# Reading an Antibody Interface on Cytochrome P460

## The target and its site

The target is a cytochrome P460 from Myxococcota, a member of a family of heme proteins; the sequence shown may be one domain of it. The binder is an antibody Fv, made of one heavy-chain and one light-chain variable domain. Residues are numbered sequentially along each chain as shown, not by an antibody scheme.

Target sequence: MPVRRAALAGSVAVLLAACSNQHPESAEALWDELQAADYQAWARAPGYEARRPSATVHGDEVEIFINDVVVEALAGGPLGAWPDGSVVVKDGFEAGEPHIVVAMQKRGDAWFFAEYETSGEVVYSGDPHACTRCHDDGDDGILAFALPQ

The site centers on a target helix that mixes acidic residues, Asp68 and Glu72, with greasy ones, Val71, Leu74 and Ala75. Around it lie the loop Gly77 to Pro78, the chain end at Pro148 and Gln149, and a stretch from Asp38 to Pro46.

Starting binder, heavy chain then light chain: VH: QVQLVQSGGGVVQPRRSLRLSCAASGFTFSDHAMHWVRQAPGKGLEWVAVIFWNSDTKYYADSVKGRFTVSRDNSKNTLYLQMNSLRAEDTSVYYCARYTVSYIGGTLLPGSLDTWGQGTLVTVSS VL: QPVLTQPPSASGSPGQRVTISCSGSSSKFGSLSVNWYQQLPGTAPKLLIYSNNKRPSGVPDRFSGSKSGTSASLAISGLQSEDEAVYYCAARDGSIPLAMVFGGGTKLTVL

Folding the sequences together gives this model.
């Protein structure tokens, strides 16, 4: 019987720790950009005009914010991929309390993912298998709303 | 050549309704968001509404929300503005305008209203 | 809601250069793309400058736009009598997708 927390020595815990923060300086820079931009004043994602229930691992309710690059992309005609500089931010809540901040930023042809505690401490960053696997089913990595057709 | 031709203006009593039309030609209408912008006599420009390419996504200025409905028929290349519960302060020249974005070197430039209709006067008076 | 402030009037003599300013009320102005529209008397507005400093096809190069972190400017060189118009700056509202905010307009008189 483990004296402390039962999961501390498992291979699952080691895998999560090994992949948890691959690009800390880049994730910290993104957090600073989001704070400077006041991302909570951005437009809300389509279908997320208000806080709503979530079936994802990011909390029991979410708010989803999109930057102007995403807004412009949604306004135009059909696109094959989200433009460079697209940013989507999800604030996750647990029982009404802020819980987690999850950000995606399109950098060229690829998404950069980061997860933060509400303090800004980086929980995950880069392109980890866990983040990529869930988002592979979305329209160019975004699950919450479709690319313009 | 890109063109927006408007119709449907006129004089109408308060609390009545009016529908404006904006017929598009010379471009792929379904590739563009479309806007309505108005100008009261002797005043500046005021944004009224936008409808995205897919017809389902629409946004309104607070001054008209709940009274005006923007719509489009992409098969007829036509934009509409349904104006209900009209008030004296709705008296304006109404313009439709095409929203255009540019994609340069992997970067999406913020868009602009690059083509405007000729305007149509709506006068709300008793 | 952001407010775009323009002087209500400007003037210049033929052949001269005139500038028209546009300033935003919020710190967000520095990140906004500014457009300029020309409205000749009795006509619809016409796009003159987009994305701060770009000219659409057909707009003469004597019209130019610029933007600093606190204001934007439209410059008209080689002023001509047909430049007499009202000039509006515009930017995104930022909170309502694609909503536009217009400045109050500057009436340019050519002396």
């Amino acid at each position: 019987m483990p004296v402390r927390r039962a999961a501390l020595a498992g291979s699952v815990a080691v895998l999560l720790a090994a992949c948890s923060n691959q690009h800390p300086e880049s994730a910290e820079a993104l957090w600073d950009e989001l704070q400077a931009a006041d991302y909570q004043a951005w437009a809300r994602a389509p279908g997320y005009e208000a806080r709503r229930p979530s079936a994802t691992v990011h909390g029991d309710e979410v708010e989803i914010f999109i930057n102007d690059v995403v807004v412009e992309a949604l306004a135009g005609g059909p696109l094959g991929a989200w433009p460079d500089g697209s940013v989507v931010v999800k604030d996750g809540f647990e029982a009404g309390e802020p819980h987690i901040v999850v950000a995606m930023q399109k950098r060229g042809d690829a998404w950069f993912f980061a997860e933060y505690e509400t303090s800004g401490e980086v929980v995950y960053s880069g392109d980890p298998h866990a983040c990529t696997r869930c988002h592979d089913d979305g329209d160019d990595g975004i699950l919450a709303f479709a690319l313009p057709q | 050549q890109v063109q927006l031709v408007q119709s449907g203006g006129g004089v109408v009593q308060p609390r009545r309704s009016l529908r404006l039309s904006c017929a598009a030609s010379g471009f792929t209408f379904s590739d563009h968001a479309m806007h309505w912008v108005r100008q009261a006599p002797g005043k500046g420009l005021e944004w009224v509404a936008v409808i995205f390419w897919n017809s389902d996504t629409k946004y309104y200025a607070d001054s008209v929300k709940g009274r005006f409905t923007v719509s489009r028929d992409n098969s007829k290349n036509t934009l509409y503005l349904q104006m209900n519960s009209l008030r004296a302060e709705d008296t304006s020249v109404y313009y439709c305008a095409r929203y255009t974005v540019s994609y340069i070197g992997g970067t999406l430039l913020p868009g602009s209203l690059d083509t405007w209709g000729q305007g149509t006067l709506v006068t709300v008076s008793s | 809601q952001p407010v775009l402030t323009q002087p209500p009037s400007a003037s210049g003599s033929p052949g001269q250069r005139v500038t028209i300013s546009c300033s935003g009320s919020s710190s967000k102005f520095g990140s906004l793309s500014v457009n300029w529209y020309q409205q000749l008397p009795g006509t619809a507005p016409k796009l003159l400058i987009y994305s701060n400093n770009k000219r659409p096809s057909g707009v003469p190069d004597r019209f130019s736009g610029s933007k600093s972190g606190t204001s934007a400017s439209l410059a008209i060189s080689g002023l001509q009598s047909e430049d007499e118009a009202v000039y509006y700056c515009a930017a995104r509202d930022g909170s309502i997708p694609l909503a536009m905010v217009f400045g109050g307009g500057t009436k340019l008189t050519v002396l």

In the starting model, the heavy chain covers Glu72, Leu74 and the chain end, while light-chain Arg92 pairs with Asp68 and Glu72. Each mutant below is compared with the incumbent, the best design so far. Structures and outcomes alike are computed, not measured.

## CDR-H2 and the tip of CDR-H3

The first mutant carries two heavy-chain edits, Phe29→Leu and Trp53→Arg. Its predicted affinity is lower, so the starting design remains the incumbent. There, Trp53 packs against target Gly76, Pro148 and Gln149, and its side chain hydrogen-bonds to the backbone of Leu74 and Gly76. Phe29 has no steady contact. The mutant is not placed confidently, so its own contacts cannot be read. Swapping a broad aromatic ring for a charged chain is a likely cause, though the pair is not separated.

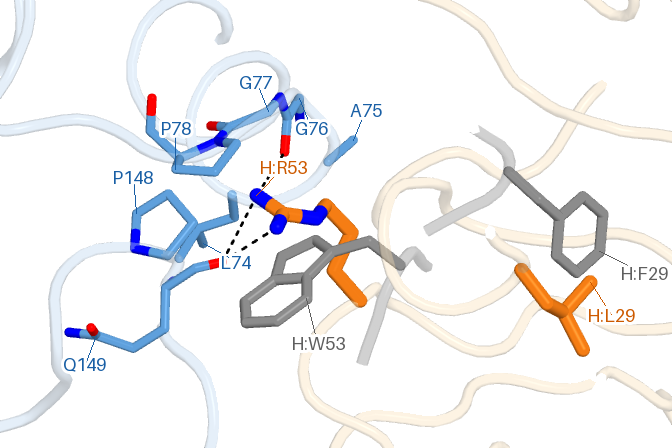
Close-up of heavy-chain Trp53→Arg and Phe29→Leu near target Leu74 to Pro78, Pro148 and Gln149, with old side chains gray, new ones orange and target residues blue. Only one of the repeated predictions is pictured each time, with dashes for its possible hydrogen bonds; the discussion ignores those that don't recur across predictions.

The next mutant edits heavy-chain Pro110→Tyr and Gly111→Thr. Together they are predicted to be harmless, with affinity about level, and the incumbent stays. Gly111 loses a backbone hydrogen bond to target Glu72, and heavy-chain Asp31 loses one to Gly77. Meanwhile Trp53 gains packing on Ala75 and Gly77, which may offset the losses.

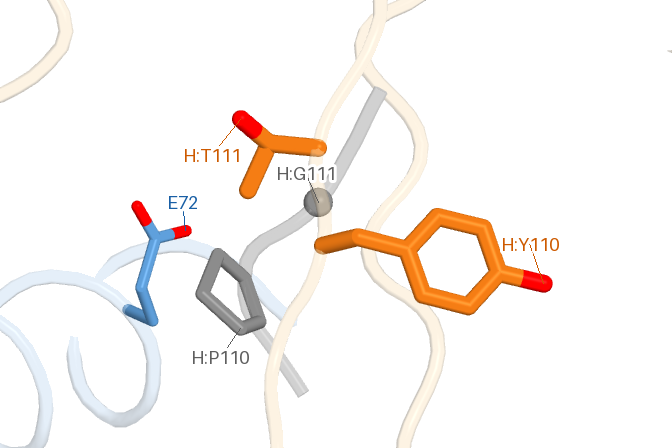
Close-up of heavy-chain Gly111→Thr and Pro110→Tyr beside target Glu72.

## CDR-H3 meets CDR-L3 and CDR-L1

Now heavy-chain Leu108→Phe is paired with light-chain Ser95→His. Predicted affinity rises, and this mutant becomes the incumbent. Phe108 keeps its contact with target Pro83 but gives up those with Glu72 and Ala73. His95 packs on Ala41 and hydrogen-bonds through its side chain to that residue's backbone, where serine made only slight contact. The larger polar side chain plausibly helps, but the two edits are not tested apart.

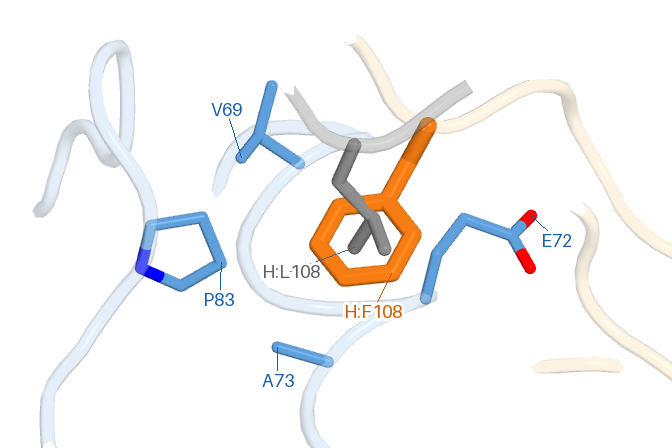
Close-up of heavy-chain Leu108→Phe near target Val69, Glu72, Ala73 and Pro83.

A single light-chain edit follows, Lys28→Asn in CDR-L1. It is predicted to boost binding, and the mutant takes over as incumbent. This is a surprise on paper: Lys28 has a salt bridge with target Asp38, while Asn28 only grazes Ala41. The contacts do not explain the gain. The lesson is that a visible salt bridge need not be worth keeping.

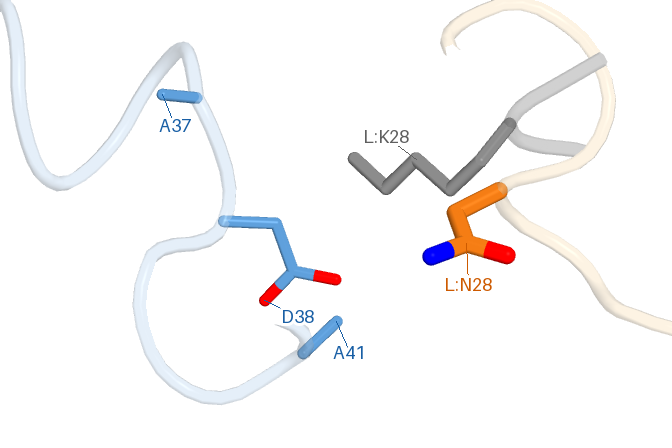
Close-up of light-chain Lys28→Asn near target Ala37, Asp38 and Ala41.

## Across both chains: CDR-H2, CDR-H3 and CDR-L3

Four edits arrive together: heavy-chain Tyr59→Phe, Phe108→Leu and Gly111→Pro, with light-chain Gly94→Leu. Predicted affinity falls steeply, and the incumbent is kept. Before the edits, Tyr59 hydrogen-bonds to target Glu49, Phe108 packs on Pro83, and Gly111 and Gly94 make backbone hydrogen bonds to Glu72 and Ala43 respectively. Afterwards the model has no dependable placement. Leucine adds bulk where Gly94 has no side chain, which may crowd the surface, but no single edit can be blamed.

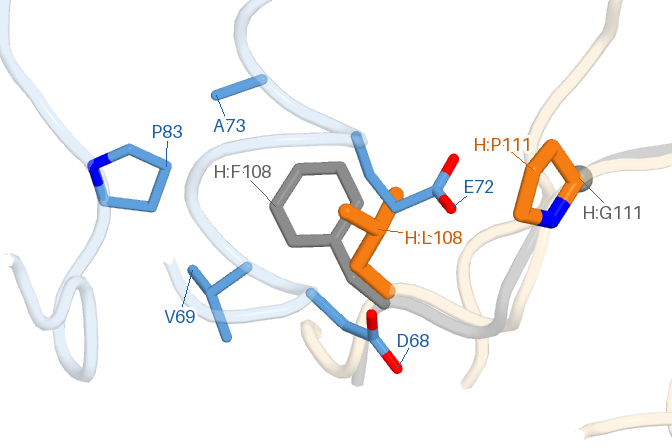
Close-up of heavy-chain Phe108→Leu and Gly111→Pro, laid onto the earlier design's pose, near target Asp68, Val69, Glu72, Ala73 and Pro83.

The next mutant makes one edit, heavy-chain Phe52→Leu in CDR-H2. It is predicted to be helpful, and it becomes the incumbent. Both side chains pack on target Leu74, as suits two greasy residues meeting a third. Elsewhere, the hydrogen bonds from Tyr59 to Glu49 and from light-chain Gly94 to Ala43 disappear, so the listed contacts do not account for the improvement.

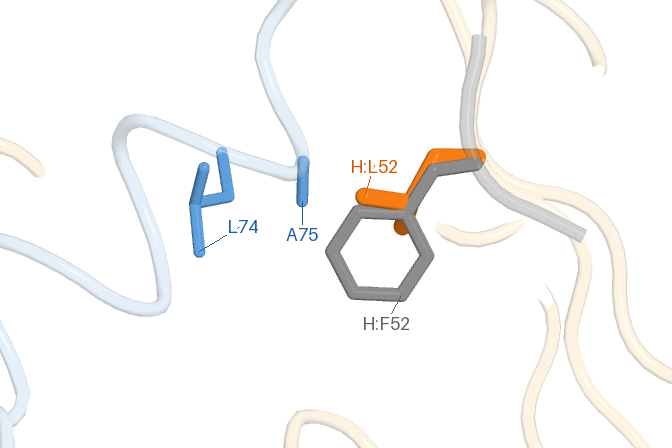
Close-up of heavy-chain Phe52→Leu beside target Leu74 and Ala75.

In CDR-L3, light-chain Arg92→Leu is combined with Gly94→Gln. The pair is predicted to diminish binding severely, and the incumbent stands. Arg92 forms salt bridges with target Asp68 and Glu72 and packs on Val71; Gly94 lightly touches Ala41, Trp42 and Ala43. No reliable pose remains after the change. Leucine cannot pair with two acidic residues, so losing the positive charge is a reasonable explanation, though Gln94 may contribute.

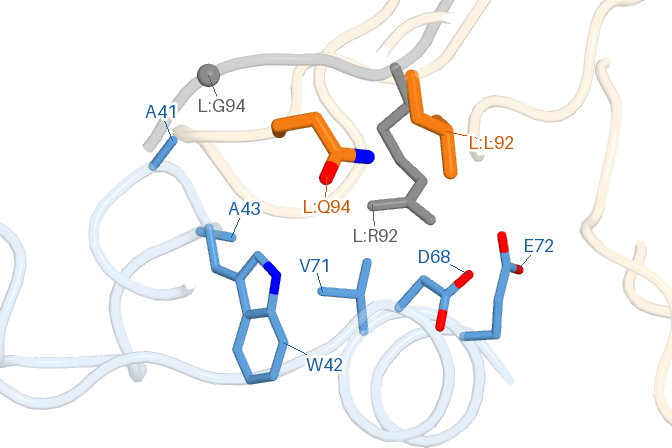
Close-up of light-chain Gly94→Gln and Arg92→Leu near target Ala41, Trp42, Ala43, Asp68, Val71 and Glu72.

## CDR-H3 over Glu72

Another group of four edits comprises heavy-chain Thr57→Ile, Tyr99→Trp and Thr107→Gly, plus light-chain Asn28→Tyr. Predicted affinity is lower, and the incumbent is unchanged. There are gains: Ile57 packs on target Pro46, Tyr28 packs on Ala41, and three hydrogen bonds appear elsewhere. Trp99 keeps the hydrogen bond to Glu72 but loses packing on Glu72 and Ala75. Light-chain Ser27 also loses its hydrogen bond to Asp38, and Arg92 its salt bridge with Glu72. Weaker polar pairing with the acidic residues may outweigh the gains; the edits cannot be ranked individually.

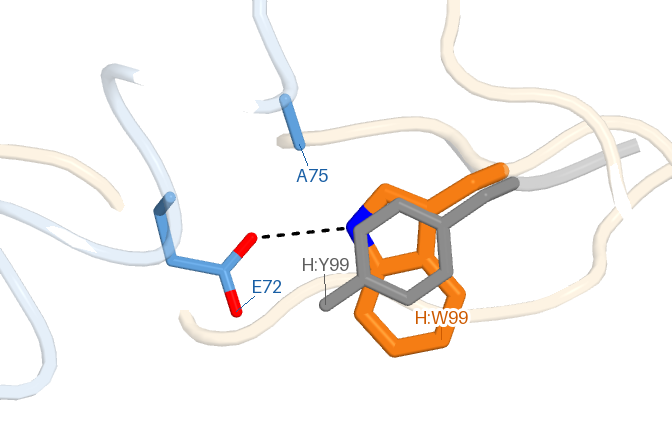
Close-up of heavy-chain Tyr99→Trp near target Glu72 and Ala75.

Heavy-chain Tyr103→Glu is the sole edit in the next mutant. It is predicted to be harmless, leaving affinity about the same and the incumbent in place. Neither side chain has a steady target contact, which probably explains why so drastic a swap matters little. Trp53 picks up contacts with target Gly76, without visible benefit.

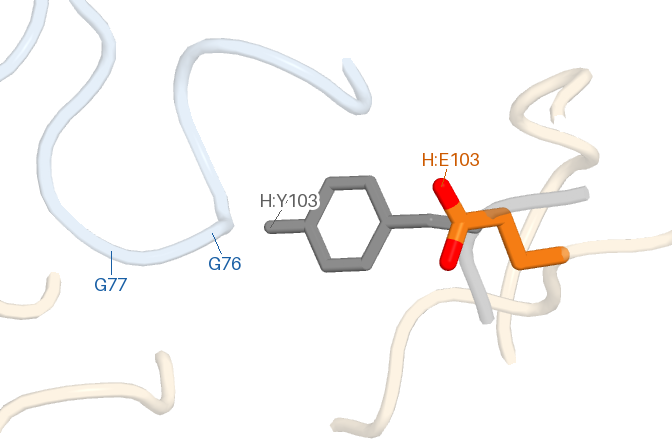
Close-up of heavy-chain Tyr103→Glu near target Gly76 and Gly77.

Four edits come next: heavy-chain Tyr59→Phe, Tyr99→Arg and Phe108→Leu, with light-chain Leu32→Thr. Predicted affinity is higher, and this mutant is the new incumbent. Arg99 replaces tyrosine's hydrogen bond to target Glu72 with a salt bridge, while light-chain Arg92 gives up its own bridge to that residue. Leu108 packs on Glu72 but no longer on Ala73 or Pro83. Phe59 loses the packing on Glu49, and Thr32 only brushes Asp68. A positive charge facing Glu72 is a sensible source of the gain, but the credit belongs to the group.

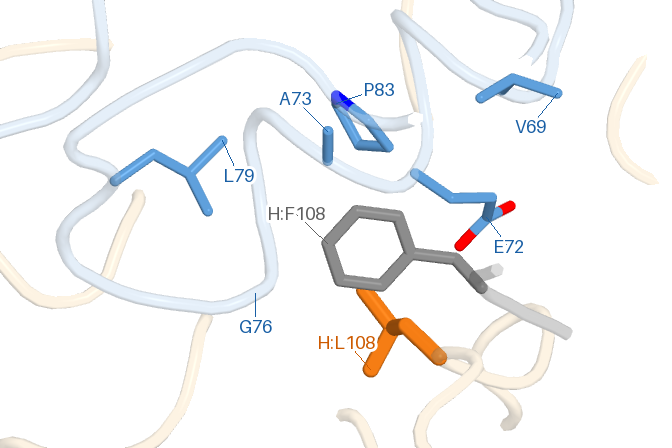
Close-up of heavy-chain Phe108→Leu near target Val69, Glu72, Ala73, Gly76, Leu79 and Pro83.

One position along, the edit is heavy-chain Leu109→Ile. Predicted affinity holds about level, so the incumbent remains. Both residues make only marginal contact with target Glu72, and they are alike in size and greasiness, which fits the flat result.

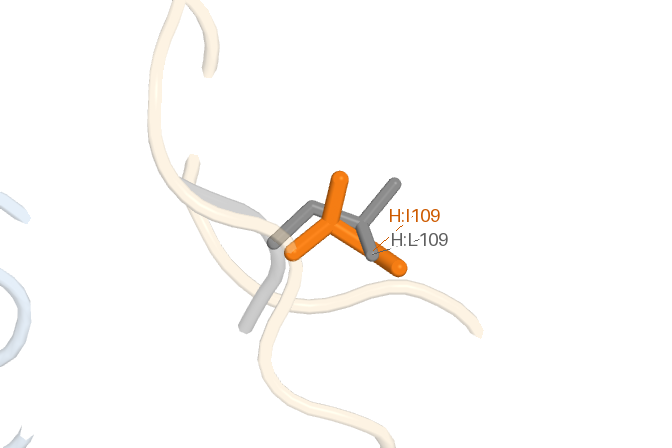
Close-up of heavy-chain Leu109→Ile, with no target residue close enough to be drawn.

The next mutant changes only heavy-chain Leu108→Gly. This is predicted to be very harmful, and the incumbent is retained. Leu108 packs on target Glu72; glycine has no side chain to do so and makes no steady contact. Because the edit stands alone, the loss can be assigned to this position.

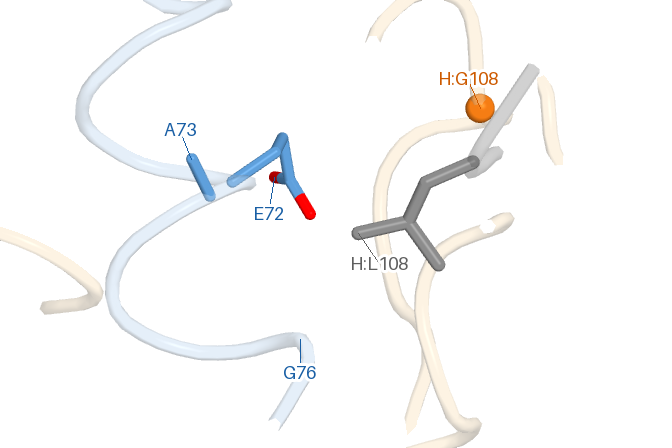
Close-up of heavy-chain Leu108→Gly near target Glu72, Ala73 and Gly76.

## Both chains around the helix

Heavy-chain Ala33→Leu, Tyr103→Ser and Gly111→Ser are now joined by light-chain Leu98→Asn. Predicted affinity drops sharply, and the incumbent stays. Leu98 packs on target Val71 and Ala75, and Gly111 makes a backbone hydrogen bond to Glu72; the mutant's pose is too uncertain to show what replaces them. Putting polar asparagine against a greasy patch is one likely fault among four edits.

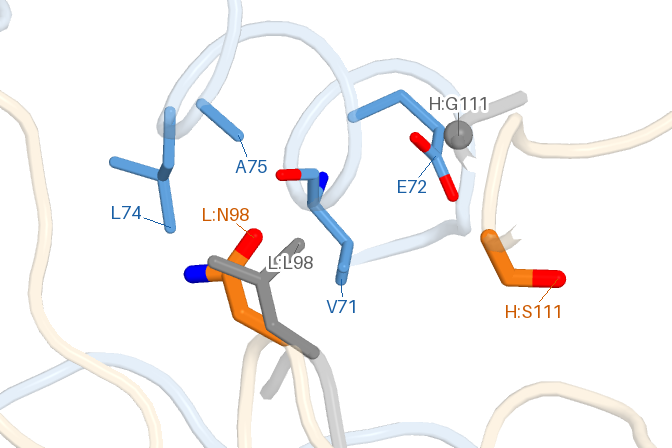
Close-up of light-chain Leu98→Asn and heavy-chain Gly111→Ser, laid onto the earlier design's pose, near target Val71, Glu72, Leu74 and Ala75.

The following mutant has one edit, light-chain Pro97→Ser. It is predicted to diminish binding greatly, so the incumbent holds. Pro97 packs on target Ala43, and after the edit no trustworthy pose is found. Serine is smaller and more polar, so it probably suits this contact less well.

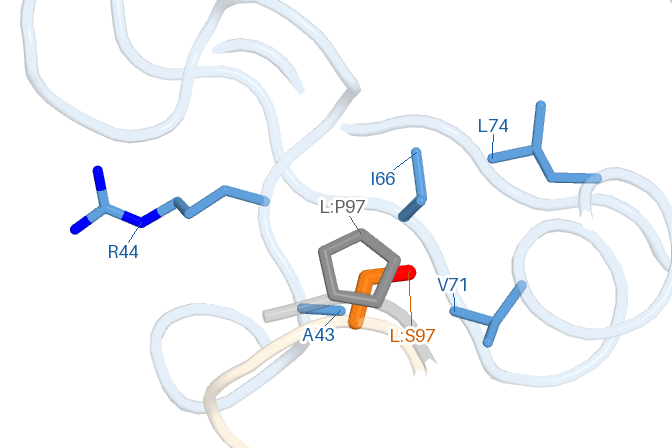
Close-up of light-chain Pro97→Ser near target Ala43, Arg44, Ile66, Val71 and Leu74.

Finally, heavy-chain Arg99→Lys is paired with light-chain Ser27→Thr. Predicted affinity is far lower, and the incumbent is not replaced. Arg99 has the salt bridge with target Glu72, and Ser27 a hydrogen bond to Asp38. Lysine keeps the positive charge and threonine keeps the hydroxyl, so simple chemistry does not explain the size of the drop. The model gives no firm pose to consult, and the two edits remain entangled.

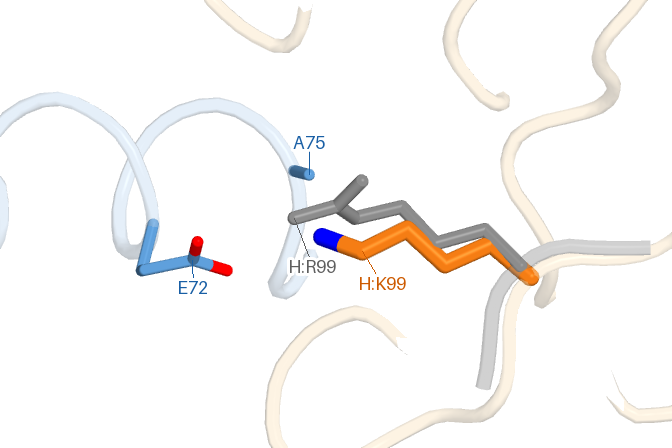
Close-up of heavy-chain Arg99→Lys, laid onto the earlier design's pose, near target Glu72 and Ala75.

The overall best is therefore the mutant that introduced Arg99. Compared with the start, it carries heavy-chain Phe52→Leu, Tyr59→Phe and Tyr99→Arg, and light-chain Lys28→Asn, Leu32→Thr and Ser95→His. Its predicted affinity is far higher than the starting design's.

Best design, heavy chain then light chain: VH: QVQLVQSGGGVVQPRRSLRLSCAASGFTFSDHAMHWVRQAPGKGLEWVAVILWNSDTKFYADSVKGRFTVSRDNSKNTLYLQMNSLRAEDTSVYYCARRTVSYIGGTLLPGSLDTWGQGTLVTVSS VL: QPVLTQPPSASGSPGQRVTISCSGSSSNFGSTSVNWYQQLPGTAPKLLIYSNNKRPSGVPDRFSGSKSGTSASLAISGLQSEDEAVYYCAARDGHIPLAMVFGGGTKLTVL

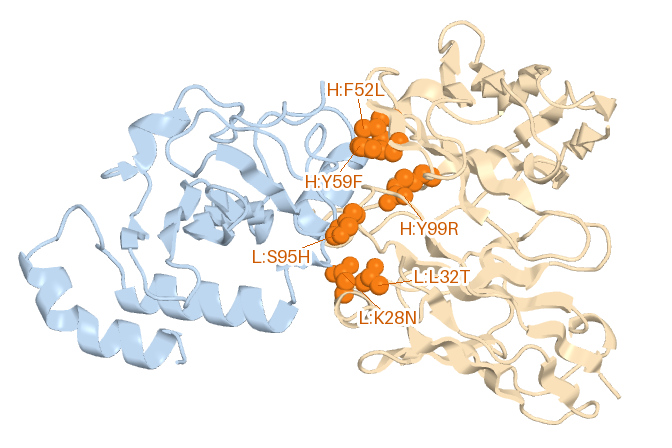
The whole final complex, with the target pale blue, the binder pale orange and the side chains that differ from the start shown as orange spheres.

## What this target wants from a binder

The predictions favor a binder that meets both characters of the helix. For its acidic side, they favor arginine at light-chain 92, facing Asp68, and at heavy-chain 99, facing Glu72. Lysine at 99 and leucine at 92 both appear in much weaker mutants, though each has a companion edit.

For the greasy side, they favor leucine at heavy-chain 52, against Leu74 and Ala75, and at light-chain 98, against Val71 and Ala75. Only the first is tested alone. Heavy-chain 108 needs a real side chain: leucine and phenylalanine both occur in improved designs, while glycine alone is costly. Heavy-chain Trp53 spans the Gly77 loop and the chain end, and arginine there looks unwise.

Toward the Ala41 to Arg44 stretch, the predictions favor proline at light-chain 97 and, less certainly, histidine at 95. Bulk at light-chain Gly94 is best avoided, since both mutants that add it fare badly, always in company. Heavy-chain Gly111 is less clear: threonine is tolerated, while proline and serine appear only in failing groups.

Heavy-chain 103 and 109 are more forgiving, at least to the single edits tried. Light-chain 28 is a reminder to test even an attractive salt bridge, because asparagine is predicted to do better there than lysine.